# Side-chain substitutions in a minibinder for an ArsR/SmtB metalloregulator

The target was a metalloregulator ArsR/SmtB family transcription factor from Chromatiales.

Target sequence: MDLESHPFFHALSDPTRIRCLALLHAHGDLCVCDLTRALDQSQPKISRHLALLRDVGVVQARREGVWMHYHVNRELPAWAKGVLDVALPAFSATPQGRADQLAWADKAERCSPGEVND

Starting minibinder: GEEELEEIKKELKGYEEKVQKLKAEFKKNPEKVDVDEFIKIQEKYKKEVMKMFEDFKKKYDSDEVWELFSFAMGLIHVLLQILKKRQAKQ

Modelled complex:
Amino acid sequence: MDLESHPFFHALSDPTRIRCLALLHAHGDLCVCDLTRALDQSQPKISRHLALLRDVGVVQARREGVWMHYHVNRELPAWAKGVLDVALPAFSATPQGRADQLAWADKAERCSPGEVND
Amino acid sequence: GEEELEEIKKELKGYEEKVQKLKAEFKKNPEKVDVDEFIKIQEKYKKEVMKMFEDFKKKYDSDEVWELFSFAMGLIHVLLQILKKRQAKQ
Repeated sequence: MDLESHPFFHALSDPTRIRCLALLHAHGDLCVCDLTRALDQSQPKISRHLALLRDVGVVQARREGVWMHYHVNRELPAWAKGVLDVALPAFSATPQGRADQLAWADKAERCSPGEVND
Repeated sequence: GEEELEEIKKELKGYEEKVQKLKAEFKKNPEKVDVDEFIKIQEKYKKEVMKMFEDFKKKYDSDEVWELFSFAMGLIHVLLQILKKRQAKQ
């Protein structure tokens, strides 16, 4: 099933969605609570953006117990993957992109269990 | 049904606000916080949230349910990390 380019580029045409994608692209599989915290946005707003990205097929959801994770769709056609591989690192190098990466890296505020929690 | 989910969304938004206020108060005046008591309260609430999650996932097999409860558990986790670090320093 081919992803059409118009819906794909529409999905990328929002500042919040680009910020989500840049973090997912750089770090792979992220919990929704870490995305919400790093981007300093409300959970309903982030969830709405993730739903749009998922419906278009740019990201995929993964459930682990109570935890909800997202990642860039591993089955993207080569042209779409190529666009993300060029555009998202370029965004991450901007002031906003760098700020988002630093906010994500703050382990003291990490929501999901990535290490032993006791 | 759907009214139950909306009510939980409101409760979790209220809880998020309380967590942010507590984090700020704890950083400012850590001696005012009974760390052991707050850990017990948050562990109890964690169990309640998990019970609600198990009930809701049986009713609604939707990404919205997982997103909501994943966010709630994340808030509880962050608060418990802060409290447990302080407890270990006592």

All structures and outcomes were computed rather than measured, with each effect judged by comparing predicted interfaces.

## Binder helices 2 and 3 at the target's surface

The first variant put tyrosine in place of the binder's Phe53, phenylalanine in place of Trp66 and arginine in place of Gln87. Predicted binding was far weaker than for the starting design, which remained the current lead.

Phe53, on helix 2, had rested against the target's loop at Gly65 and Val66. Trp66, on helix 3, had lain against target Arg63 and Met68 and hydrogen-bonded to the Gly65 backbone, while binder Gln87 had no steady partner. Phenylalanine lacks tryptophan's ring NH, and tyrosine brings a hydroxyl to a largely nonpolar contact. Either could have hurt, but the model could not place the variant reliably.

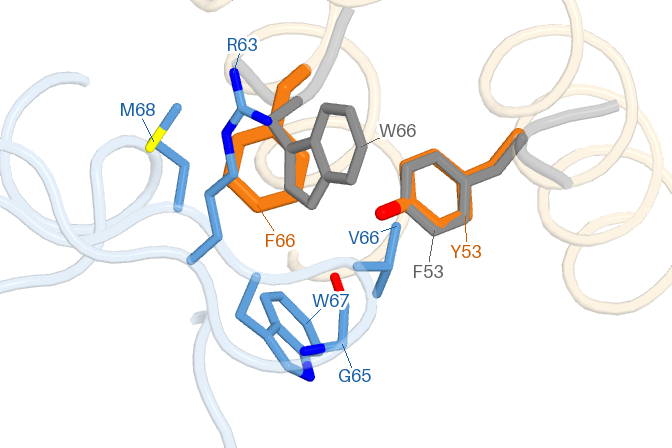
Phenylalanine in place of Trp66 and tyrosine in place of Phe53, overlaid on the lead's pose, with old side chains gray, new ones orange and target Arg63, Gly65, Val66 and Met68 blue. Dashes in these pictures mark polar contacts in a single prediction; the text counts only contacts that most of the models share.

With glutamine in place of Glu67, valine in place of Ser70 and histidine in place of Phe71, the binder was much less likely to bind, by the model. All three sat on helix 3. Glu67 had formed a salt bridge with target Arg54 and hydrogen bonds with target Ser47 and Tyr70. Ser70 had hydrogen-bonded to the backbone of target Met68, and Phe71 had covered target Cys33, Thr36 and Gln43. The variant gave up a charge, a hydroxyl and a nonpolar ring at once, and no trustworthy complex emerged to suggest which mattered most.

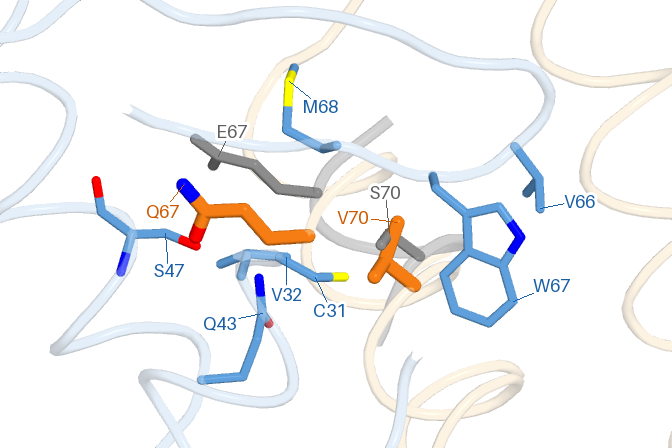
Glutamine in place of Glu67 and valine in place of Ser70, overlaid on the lead's pose near target Ser47, Trp67 and Met68.

Next came leucine in place of Phe53, arginine in place of Glu67 and valine in place of His77, a combination predicted to be very harmful. The binder's position became uncertain. Arginine reversed a charge that had paired with target Arg54, making repulsion a plausible cause. However, the variant also removed the Phe53 ring and the His77 ring, which had reached from helix 3 to target Cys111 and Pro113.

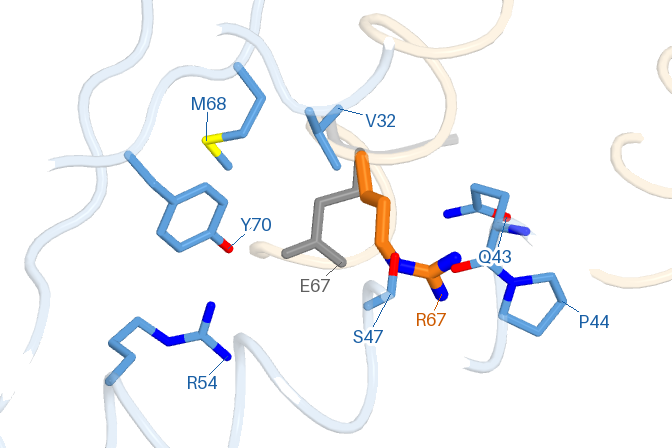
Arginine in place of Glu67, superimposed on the lead's pose among target Ser47, Arg54, Met68 and Tyr70.

Threonine in place of Asp61, tryptophan in place of Glu67 and tyrosine in place of His77 made predicted binding far weaker. Asp61, in the loop before helix 3, had formed a salt bridge with target Arg63, so the binder lost acidic partners for both that arginine and target Arg54. The larger rings may also have fitted poorly, although there was no dependable pose in which to check.

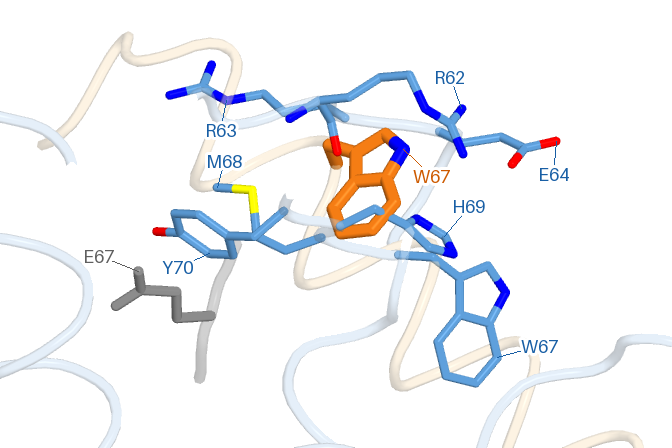
Tryptophan in place of Glu67, overlaid on the lead's pose with target Arg63, Trp67, Met68 and Tyr70.

A single substitution, lysine in place of Trp66, left the design much less likely to bind, by the model. No convincing complex was found, and here the loss could be assigned to one position. Tryptophan had offered a broad face to target Arg63 and Met68, along with a hydrogen bond to the Gly65 backbone. A flexible lysine probably could not reproduce that fit, and it brought positive charge near an arginine.

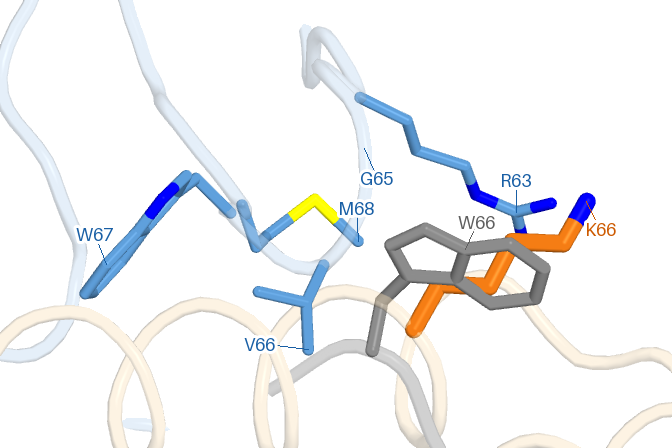
Lysine in place of Trp66, superimposed on the lead's pose beside target Arg63, Gly65 and Met68.

## Helix 1 and the contact faces of helices 2 and 3

Alanine in place of Lys28 was predicted to be helpful, and this variant became the current lead. Neither side chain at this helix 1 position made a lasting contact with the target, so the contacts did not explain the gain. Alanine favors helices and may have steadied the binder's own fold.

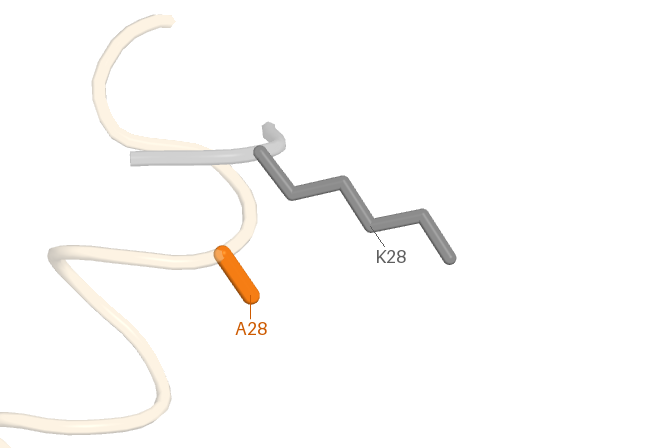
Alanine in place of Lys28, with no target residue near enough to draw.

When leucine in place of Phe53 was tested alone on the new lead, predicted binding was much weaker. Leucine still touched target Val66 but no longer reached Gly65. Hydrophobicity alone therefore seemed insufficient: glycine leaves its backbone exposed, and a flat ring may cover that surface better than a branched side chain can.

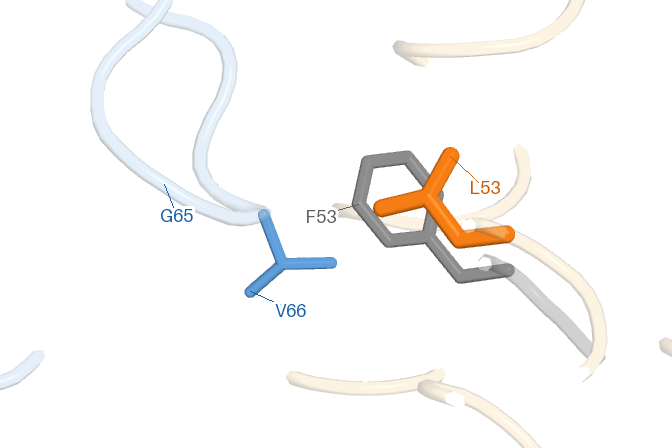
Leucine in place of Phe53, next to target Gly65 and Val66.

A helix 3 variant combined methionine in place of Ser70, tyrosine in place of Gln81 and glutamine in place of Lys85. By the model, it was far less likely to bind, and its placement was unreliable. Ser70 had nestled against target Trp67 and Met68, where methionine would need more room and could offer no hydroxyl. Gln81 had no regular partner, but in this lead Lys85 formed a salt bridge with target Glu109. Crowding and the lost charge were both possible causes.

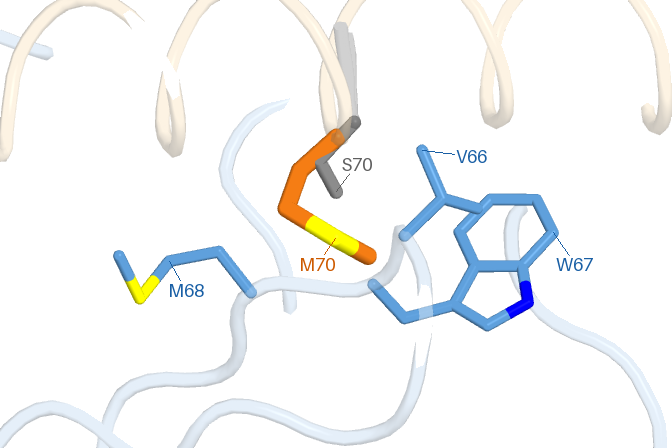
Methionine in place of Ser70, overlaid on the lead's pose by target Val66, Trp67 and Met68.

Predicted binding was weaker with phenylalanine in place of Trp66, alanine in place of Met73 and arginine in place of Val78, all on helix 3. Phenylalanine kept the contacts with target Arg63 and Met68 but lost the hydrogen bond to Gly65. Alanine still met target Val66 and Trp67, though it has less surface to offer than methionine. Arginine retained valine's contact with target Cys111 and also reached Glu109. That added contact apparently did not offset the costs of the combination.

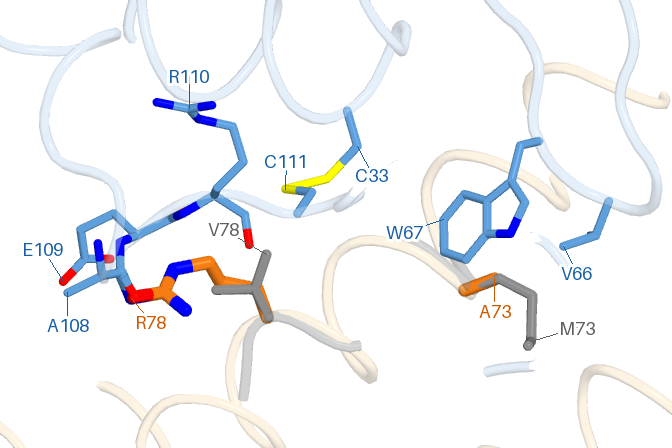
Arginine in place of Val78 and alanine in place of Met73, with target Val66, Trp67, Glu109 and Cys111.

## Around target Arg63, Gly65 and Val66

Asparagine in place of Asp34, glutamate in place of Lys57 and phenylalanine in place of Trp66 were together predicted to be very harmful. The model found no clear way to dock the variant. Of the original residues, only Trp66 had steadily touched the target, making its lost hydrogen bond a natural suspect. Yet the preceding variant had carried the same phenylalanine at a smaller cost, so the changes at binder Asp34, in a loop, and Lys57, on helix 2, may have contributed.

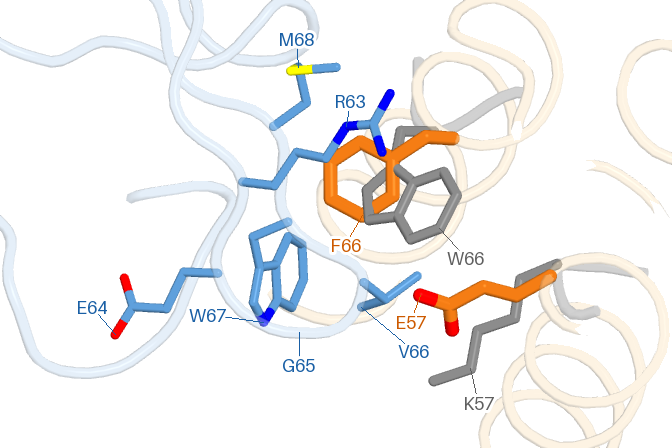
Phenylalanine in place of Trp66 and glutamate in place of Lys57, overlaid on the lead's pose along target Arg63 to Met68.

Aspartate in place of Ser62 was predicted to be harmless, with about the same result as the current lead, and was not adopted. An acid near target Arg63 might look attractive, but this loop position only grazed the arginine with either side chain, and no salt bridge appeared.

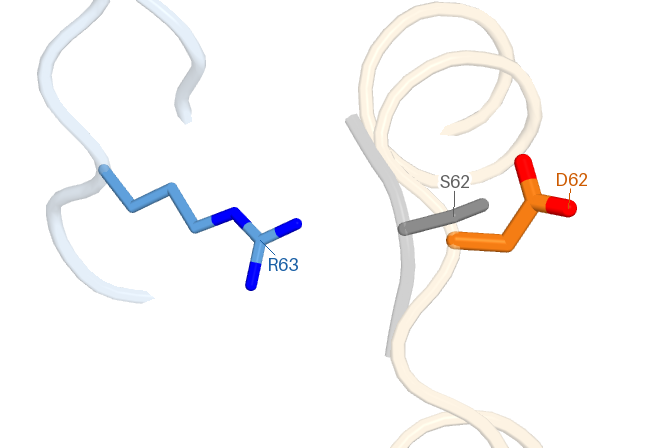
Aspartate in place of Ser62, near target Arg63.

The variant with alanine in place of Met50, tyrosine in place of Phe53 and asparagine in place of Ser70 had far weaker predicted binding. Met50 and Phe53 had both pressed on target Val66 from helix 2, while Ser70 had engaged the adjoining target residues Trp67 and Met68. Shrinking one side chain and enlarging the others plausibly spoiled the fit along this stretch. The resulting pose was too uncertain to interpret.

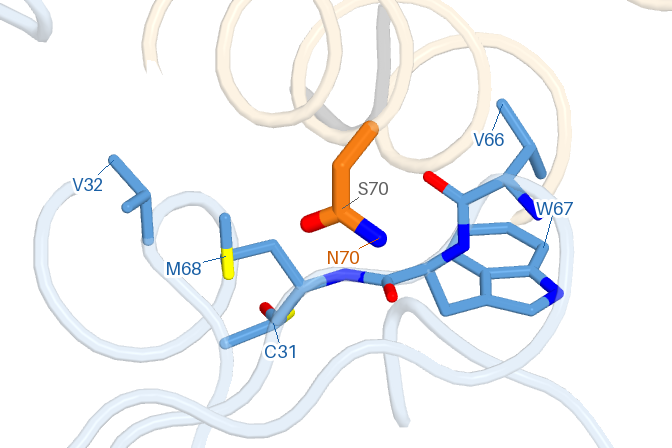
Asparagine in place of Ser70, superimposed on the lead's pose near target Val66, Trp67 and Met68.

On its own, arginine in place of Phe53 made the design much less likely to bind, by the model. No credible bound arrangement remained. A charged, flexible side chain was presumably a poor cover for target Gly65 and Val66. Taken with the leucine result, this suggested a need for something both flat and nonpolar. Tyrosine had also fared badly here, though only alongside other substitutions.

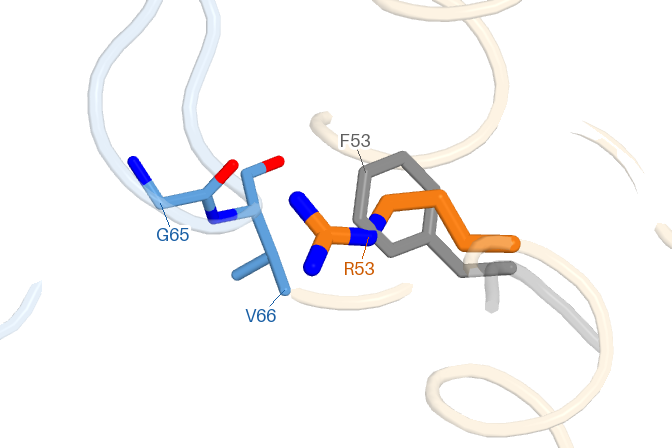
Arginine in place of Phe53, overlaid on the lead's pose at target Gly65 and Val66.

## The binder's periphery and the middle of helix 3

Threonine in place of Val19, leucine in place of Lys23 and aspartate in place of Ser62 gave stronger predicted binding. All three were carried forward, joining Ala28 in the current lead.

Neither helix 1 position, 19 or 23, held a steady target contact just before or after the change. Lys23 had paired with target Glu109 in the starting design, but that bridge was already gone. Asp62 again only brushed target Arg63.

The differences appeared elsewhere. Binder Val78 gained contact with target Arg37, and binder Gln81 settled against target Glu109 and hydrogen-bonded to the Arg110 backbone. Binder Asp63 lost its contact with target Met68. Since Asp62 alone had been neutral, the helix 1 substitutions, with or without its help, may have adjusted how helix 3 met the target.

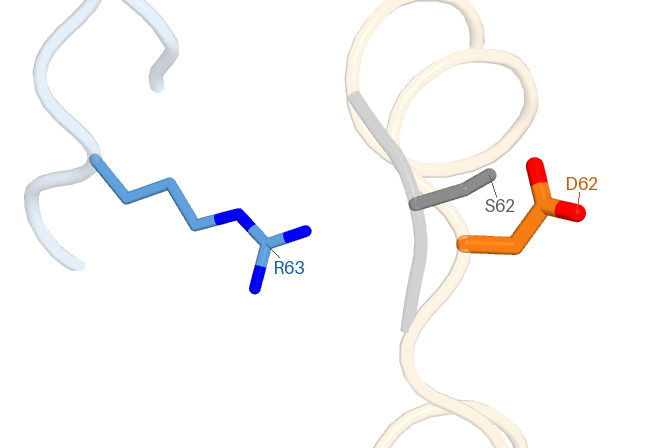
Aspartate in place of Ser62, shown with target Arg63.

Threonine in place of Phe71 was predicted to be harmful. In the current lead, the ring spanned target Val32, Cys33, Thr36 and Gln43, whereas threonine reached only Gln43, to which it made a hydrogen bond. Farther along helix 3, His77 lost touch with target Cys111 and Ser112. There were gains too: binder Asp63 met target Met68, binder Glu67 formed a salt bridge with target Arg54, and binder Val78 touched target Glu109. These apparently could not make up for the lost packing.

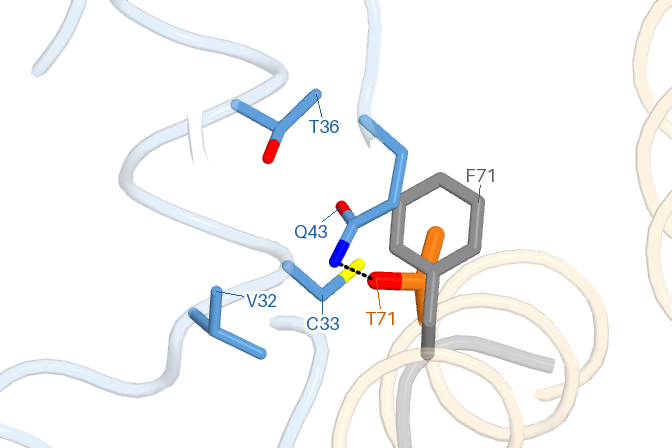
Threonine in place of Phe71, among target Val32, Cys33, Thr36 and Gln43.

With lysine in place of Glu54, phenylalanine in place of Tyr60 and tyrosine in place of Arg86, predicted binding was essentially unchanged, and the current lead was kept. These binder positions lay on helix 2, the following loop and helix 3, respectively. None consistently engaged the target before or after, which was in keeping with the neutral result.

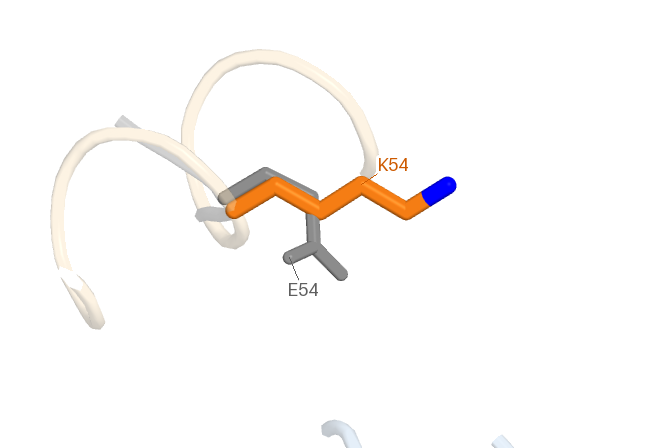
Lysine in place of Glu54, with no target residue close enough to show.

## The whole interface

The best design carried threonine in place of Val19, leucine in place of Lys23, alanine in place of Lys28 and aspartate in place of Ser62. Its predicted binding was far stronger than that of the starting design, and its interface was modelled with confidence.

Final sequence: GEEELEEIKKELKGYEEKTQKLLAEFKANPEKVDVDEFIKIQEKYKKEVMKMFEDFKKKYDDDEVWELFSFAMGLIHVLLQILKKRQAKQ

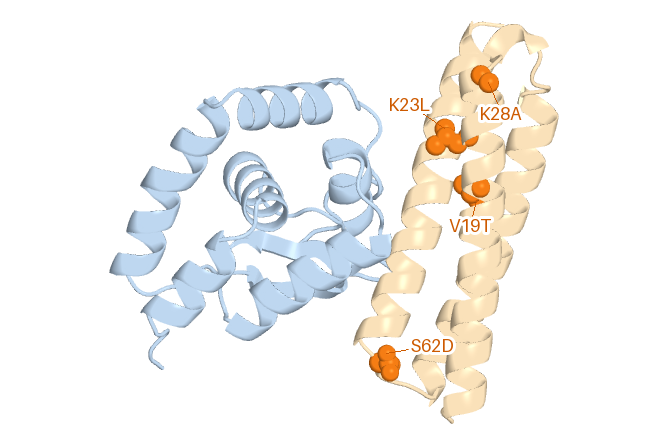
The final complex, with the target pale blue, the binder pale orange and the side chains that differ from the start as orange spheres.

The predictions favored a binder that held the target's Arg63 to Met68 stretch with aromatic side chains and laid helix 3 across the neighboring surface. Single substitutions gave the clearest evidence for three binder positions. Phe53 supplied a flat, nonpolar ring over target Gly65 and Val66. Trp66 combined packing on target Arg63 and Met68 with a backbone hydrogen bond. Phe71 provided a large hydrophobic surface for target Val32, Cys33, Thr36 and Gln43.

Other binder preferences were less certain because they came from combined substitutions. The predictions favored keeping a small hydrogen-bonding serine at 70, glutamate at 67 facing target Ser47 and Tyr70, and an acid at 61, which joined binder Asp63 in pairing with target Arg63. They also favored methionines at 50 and 73 around target Val66, and histidine at 77 and valine at 78 against target Cys111.

The changes to avoid, by the model, were shrinking the key aromatic residues or replacing them with polar or charged ones, and probably also crowding position 70 or removing the charge at 67. The predicted gains came from leaving these contact residues intact and changing positions outside the main contact face, chiefly on helix 1.